# Shaping a minibinder for purine-nucleoside phosphorylase

A loop arginine stands out among the hydrophobic and acidic side chains at this site on purine-nucleoside phosphorylase from Erysipelotrichaceae. Every structure and binding effect here is inferred by computation, and none is measured.

Target sequence: MKIIVSACLLGVDCKYNGSNNRDERVIALGNDHELIPVCPEMEGGLPCPRIPCEICRGKILSKDGKDFTREYEMGAKLCLKKALDEKAELAILQPRSPSCGVDQIYDGTFSGQLIDGDGVFASMLKSHKIPVVKPNSISVVNDKILL

Starting binder: QKSDDELLKEADKEIKKLVEKFSFSEKIMIEVIYNQIIYNLKKIKNSKAFRRLVKKLIKILKKFRKGKKPSYDEVMKEMKKLLKEVKKEVKQ

Backbone model:
């Protein structure tokens, strides 16, 4: 199976704060599947570390109002192209991220409040009929994915 | 003699230095295969095979870190070969 994975879940130091979200269950999938790592924010030209952002009324803004929408959209488009070119069958994405958040994202007030919605990249994948899941939504038995 | 955890910390220190020599896209791929090797090595912790293979990993990482312009293709080739070797030991 060809699977798009948020690179931070695979232990890559690409989070906004320079750390990762290493997930041993997701890493283990690489034993039996082809994992295609992506980081839309860095592929869109954002540095690591970088200013944290939330989606605010269709734009992606920092707390002080600086607009990074173009970088997030560019990165998402590049990662979507990779997913389509590789014929990815599934995406496992980092929750709550303005790029990768699935079903829930922060509400743009930088208060920790969540709303229903998808990050920019997750939304593009869904629009192209690629299934998108969070790490906690997968079941693994003997290194096999049970969706 | 270094403990298993000290050897894992040494490997982590070496990979962090090595990947700074590569483009971001190359760094991602190198770190992904490194983390797959570490995942499988941890399954055989407290064994002679673990100690032999983690030392081999450290030697590979130091070899390429000390090189002036390490080749991405050569790094990936050596890391993939080691991953196969570690996986073989896990199955035993």
């Amino acid at each position: 199976m060809k699977i798009i994975v948020s690179a931070c879940l695979l232990g890559v130091d690409c989070k906004y704060n320079g750390s990762n979200n290493r997930d041993e269950r997701v890493i283990a999938l690489g034993n039996d599947h082809e994992l295609i790592p992506v980081c839309p924010e860095m592929e869109g030209g954002l540095p690591c570390p970088r200013i944290p952002c939330e989606i605010c009324r269709g734009k992606i803004l920092s707390k002080d109002g600086k607009d990074f929408t173009r970088e997030y959209e560019m990165g998402a488009k590049l990662c979507l192209k990779k997913a389509l070119d590789e014929k990815a069958e599934l995406a496992i994405l980092q929750p709550r991220s303005p790029s990768c958040g699935v079903d829930q994202i922060y509400d743009g007030t930088f208060s920790g409040q969540l709303i229903d919605g998808d990050g920019v990249f997750a939304s593009m994948l869904k629009s192209h009929k690629i299934p998108v899941v969070k790490p906690n939504s997968i079941s693994v038995v003997n290194d096999k994915i049970l969706l | 003699q270094k403990s298993d955890d000290e050897l894992l910390k040494e490997a982590d220190k070496e990979i962090k230095k090595l990947v700074e020599k590569f483009s971001f896209s190359e760094k991602i791929m190198i770190e992904v295969i490194y983390n797959q090797i570490i995942y499988n090595l941890k399954k055989i912790k407290n064994s002679k095979a673990f100690r032999r293979l983690v030392k081999k990993l450290i030697k590979i990482l130091k070899k390429f870190r000390k090189g002036k312009k390490p080749s991405y293709d050569e790094v990936m080739k050596e890391m993939k070969k080691l991953l196969k070797e570690v996986k073989k030991e896990v199955k035993q």

The 92-residue binder meets the site mainly through its second helix. Each candidate is made from, and compared with, the current lead, the best design so far. Residues are the binder's unless marked as the target's.

## Candidate 1

Q: E31 touches target V12 near the like-charged target D13, and I38 grazes target R22. Assume E31Y/I38R is introduced. Is binding predicted to drop?

A: No, it is predicted to rise, making this the current lead. Y31 keeps the V12 contact, and K16 gains a salt bridge to target D13. Relieving acid–acid repulsion may outweigh placing R38 near target R22, though neither replacement is isolated.

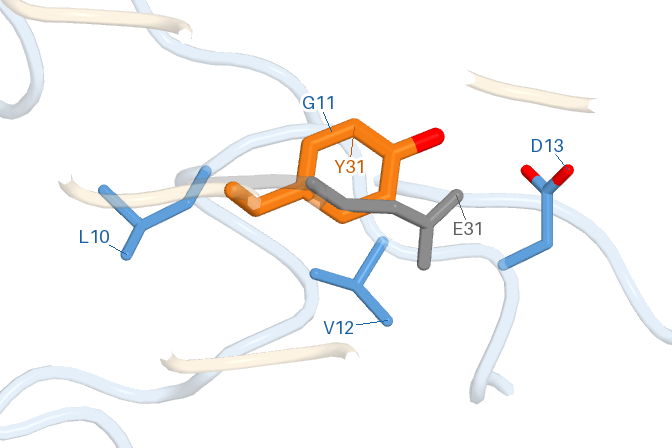
E31Y beside target V12 and D13, with the old side chain gray, the new one orange and target residues blue. In every panel, a dashed line is a polar contact in that particular model; some don't hold up in repeat predictions, and the text doesn't count them.

## Candidate 2

Q: I28 rests against target A7, V12 and P37, and Y39 against target A28 and N31. Does I28L/Y39A push affinity up or down?

A: Down, the prediction says. L28 adds target V38, but A39 hardly reaches the target. Losing the ring's packing may be the cost.

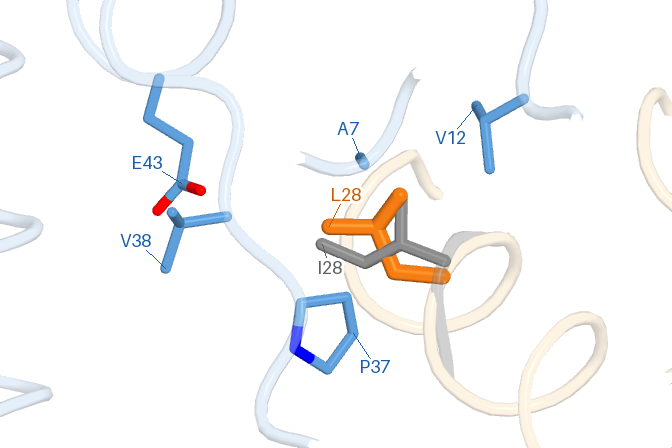
I28L among target A7, V12, P37 and V38.

## Candidate 3

Q: F24 nestles against target C14, C39, M42 and E43, while R38 lies near target R22. Is F24Y/R38I favourable for binding?

A: No, it is predicted to be very unfavourable, and no reliable bound arrangement emerges. The starting binder tolerates I38, so suspicion falls on adding a hydroxyl to a largely nonpolar patch.

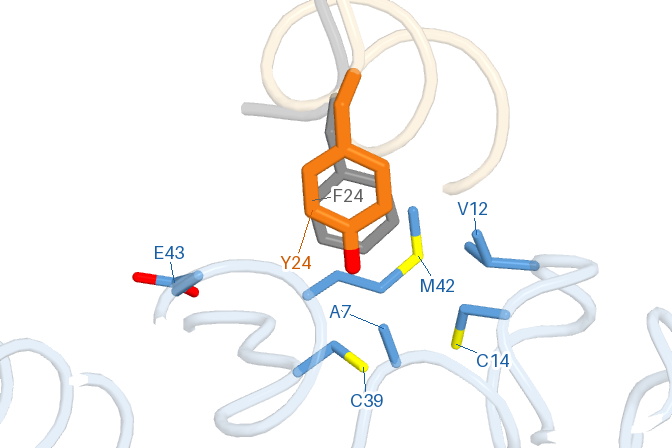
F24Y with target C14, C39, M42 and E43.

## Candidate 4

Q: I28 contacts target A7, V12 and P37. N35 hydrogen-bonds to target R22 and the target L10 backbone. Would I28V/N35Y hurt binding?

A: Yes, it is predicted to hurt. V28 loses target A7, and Y35 trades its hydrogen bonds for packing on target G11 and R22. Underfilling one spot or crowding the other could be responsible.

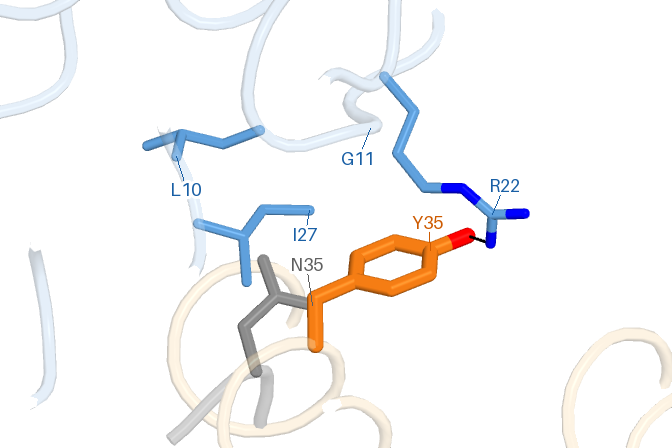
N35Y near target L10, G11, R22 and I27.

## Candidate 5

Q: Q36 touches target G30 and hydrogen-bonds to its backbone. Should Q36L go into affinity maturation?

A: It is optional: predicted binding holds about level, and the current lead stays. L36 still covers target G30, suggesting the hydrogen bond is dispensable.

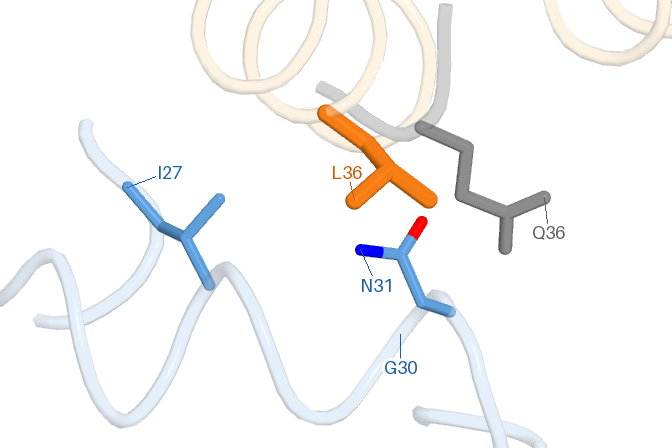
Q36L beside target I27, G30 and N31.

## Candidate 6

Q: K48, in the third helix, has no lasting target contact. With K48R, is binding predicted to drop?

A: No, it is predicted to rise, and K48R joins the current lead. R48 makes no lasting contact either, so the interface offers no explanation.

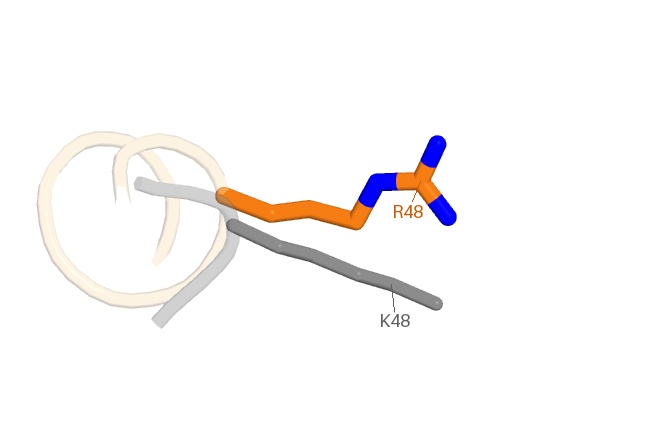
K48R, with no target residue close enough to draw.

## Candidate 7

Q: K43, in the second helix, brushes target N31. Which way does K43P move affinity?

A: Sharply down, in the model. P43 has no stable target contact, and the bridge from K16 to target D13 disappears. Proline lacks a backbone hydrogen-bond donor and probably distorts the binding helix.

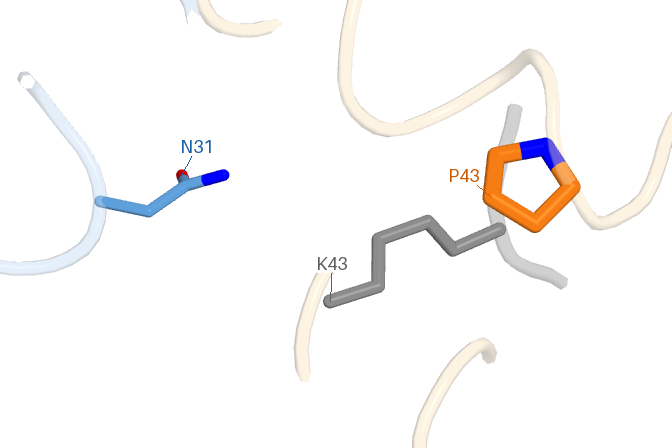
K43P near target N31.

## Candidate 8

Q: K16, in the first helix, pairs with target D13, and R38 sits near target R22. Could K16L/R38A be a favourable change?

A: No, it is predicted to be unfavourable. Neither new side chain holds on to the target. Losing the salt bridge plausibly outweighs any relief of repulsion.

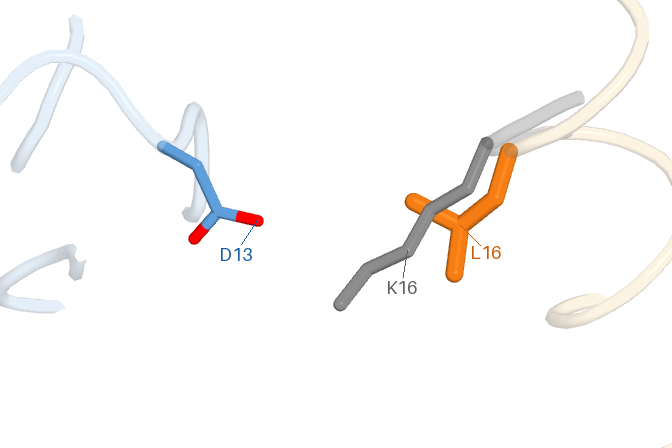
K16L opposite target D13.

## Candidate 9

Q: Y31 lies against target V12. Would Y31L harm binding?

A: Yes, it is predicted to do great harm. L31 still touches target V12, but F24 loses target C14 and C39, and K16 loses its bridge. The tyrosine may seat the binder in a way that hydrophobicity alone cannot.

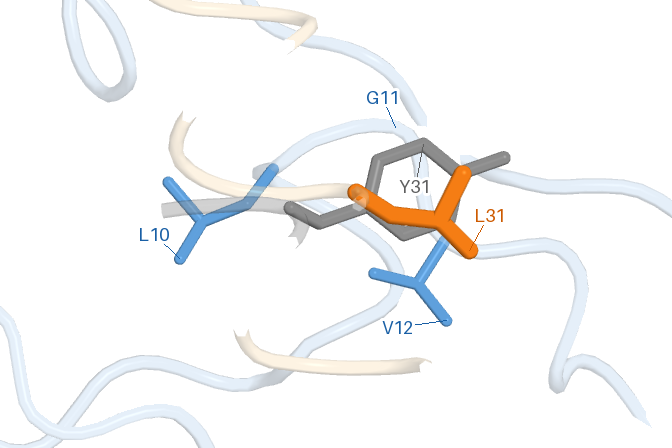
Y31L with target L10, G11 and V12.

## Candidate 10

Q: I28 meets target A7, V12 and P37, while N35 bonds to target L10 and R22. Does I28L/N35H belong in affinity maturation?

A: No, it is predicted to undermine binding badly. L28 adds target V38 and H35 keeps both hydrogen bonds, so the contacts do not explain the loss. Both candidates containing L28 fare worse, but neither tests it alone.

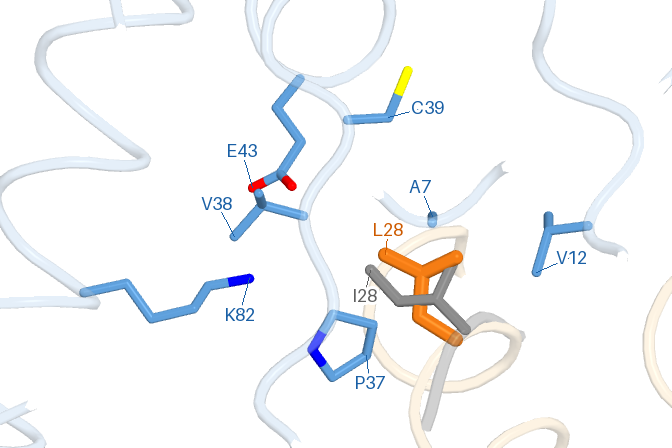
I28L amid target A7, V12, P37 and V38.

## Candidate 11

Q: N35 hydrogen-bonds to target L10 and R22, and N40 to target N31. Assume N35R/N40Q is made. Does predicted binding drop?

A: Yes, steeply, and the model finds no dependable complex. A long, positive R35 might crowd and repel target R22, though Q40 could contribute.

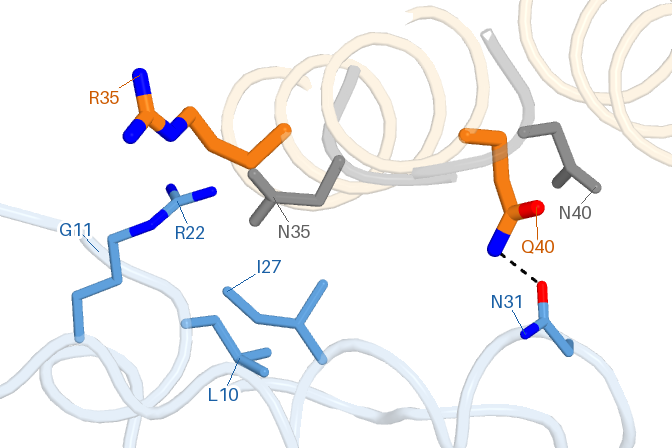
N35R/N40Q with target L10, R22, I27 and N31.

## Candidate 12

Q: Besides its two hydrogen bonds, N35 touches target I27. In your view, does N35I raise or lower affinity?

A: It lowers predicted affinity. I35 keeps only the target I27 contact, and K16 loses its bridge. Branched bulk that gives up the hydrogen bonds may fit poorly here.

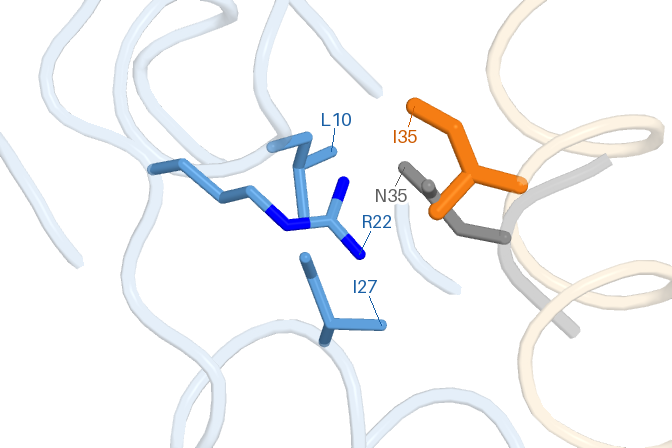
N35I beside target L10, R22 and I27.

## Candidate 13

Q: F24 covers target C14, C39, M42 and E43, and K27 skims target V12. Is F24L/K27P a favourable change?

A: No, the prediction is strongly unfavourable. Neither new residue keeps a stable target contact. Removing the ring and putting proline in the helix are both plausible causes.

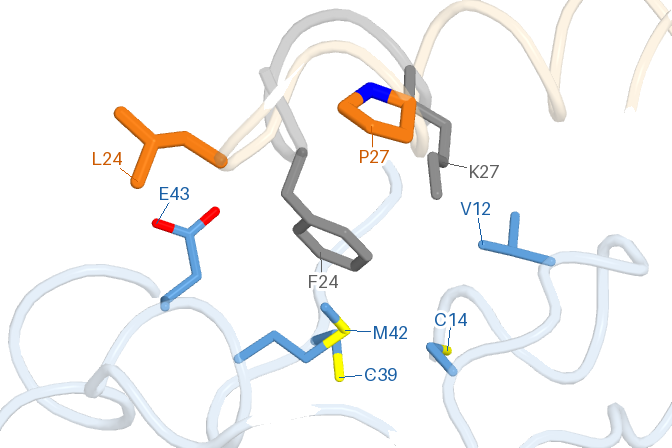
F24L/K27P near target V12, C14, C39 and M42.

## Candidate 14

Q: Y31 leans on target V12, and Q36 bonds to the target G30 backbone. Would Y31W/Q36D hurt the binder's grip?

A: Yes, it is predicted to hurt severely, leaving no trustworthy placement. Tryptophan may be too large, or aspartate may sit badly near backbone carbonyls.

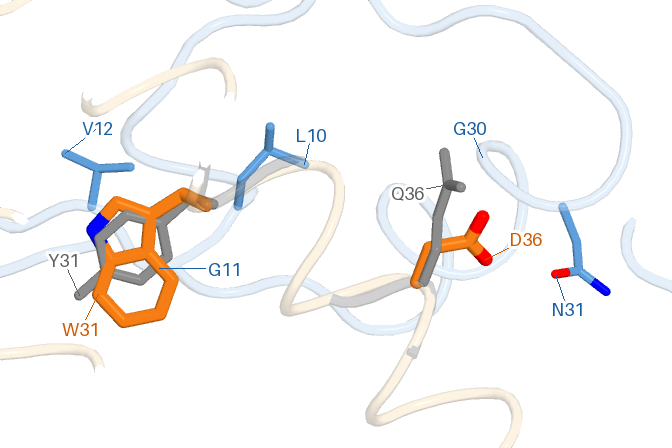
Y31W/Q36D laid onto the earlier design's pose, with target V12, G30 and N31.

## Candidate 15

Q: I28 touches target A7, V12 and P37. N35 bonds to target L10 and R22. Should I28M/N35G go forward?

A: Yes, it is predicted to boost binding and becomes the current lead. M28 gives up target V12 but reaches target V38 and E43, while F24 and K27 settle against target V12. G35 hardly touches the target, so the old hydrogen bonds are not essential. Flexible methionine and reduced bulk at 35 may allow a closer fit, but the credit cannot be divided.

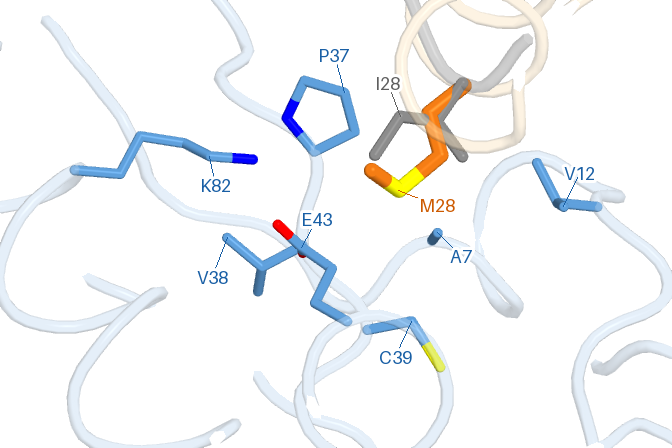
I28M among target A7, P37, V38 and E43.

## Candidate 16

Q: R38 presses against the like-charged target R22, and K87, in the fourth helix, grazes target N31. Suppose R38V/K87R is introduced. Is binding predicted to drop?

A: No, it is predicted to stay about level, so the current lead stands. Both new residues make only glancing contact. K42 gains a bridge to target E24 but also nears target R22, so the effects may cancel.

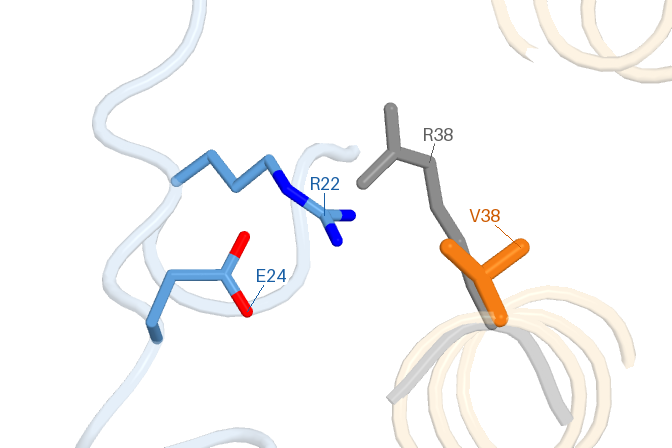
R38V beside target R22 and E24.

## Candidate 17

Q: M29 touches target P37, Q36 touches target G30, and L41 has no lasting target contact. Does M29L/Q36L/L41A push affinity up or down?

A: Up, by prediction, and this becomes the current lead. L29 keeps target P37, and L36 spans target G30 and N31. Salt bridges form from D12 to target R22 and from K42 to target E24, perhaps through a subtle repositioning. Q36L alone is neutral in candidate 5, and no single replacement can claim the gain.

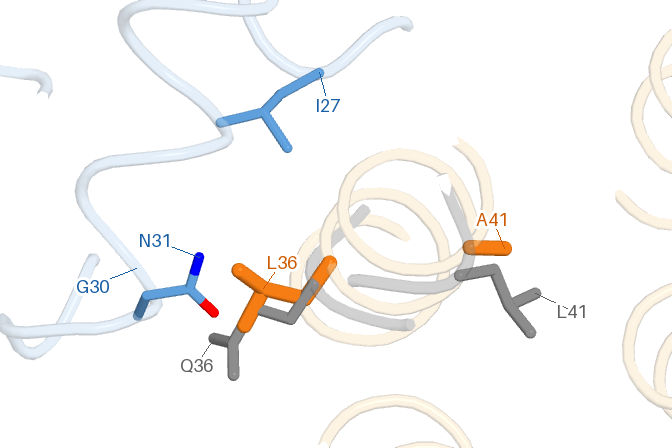
Q36L/L41A with target I27, G30 and N31.

## What the target wants

Candidate 17 is the best overall, with a confidently modelled interface and predicted binding far better than the start. It carries I28M/M29L/E31Y/N35G/Q36L/I38R/L41A/K48R.

Final binder: QKSDDELLKEADKEIKKLVEKFSFSEKMLIYVIYGLIRYNAKKIKNSRAFRRLVKKLIKILKKFRKGKKPSYDEVMKEMKKLLKEVKKEVKQ

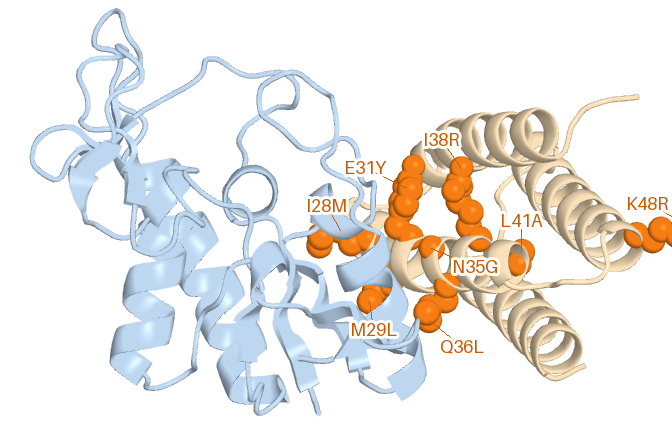
The final complex, with the target pale blue, the binder pale orange and side chains that differ from the start as orange spheres.

The predictions favor an unbroken second helix with a hydrophobic face. F24 covers target V12, C14, C39 and M42, flexible M28 reaches target A7, P37 and V38, and L29 and V32 flank target P37. Position 31 suits tyrosine against target G11 and V12. Glycine works at 35 alongside M28, leucine is accepted at 36, and Y39 lies against target E24 and A28.

Around this core, they favor complementary polar groups: K16 for target D13, D12 for target R22, R38 and K42 for target E24, and N40 and K87 for target N31. Positions 38 and 87 appear tolerant, and R48 helps for reasons the contacts do not show.

The predictions discourage proline in the binding helix, larger side chains at 35, an acid at 31 beside target D13, and replacing F24 or Y31, although several of these warnings rest on combined replacements.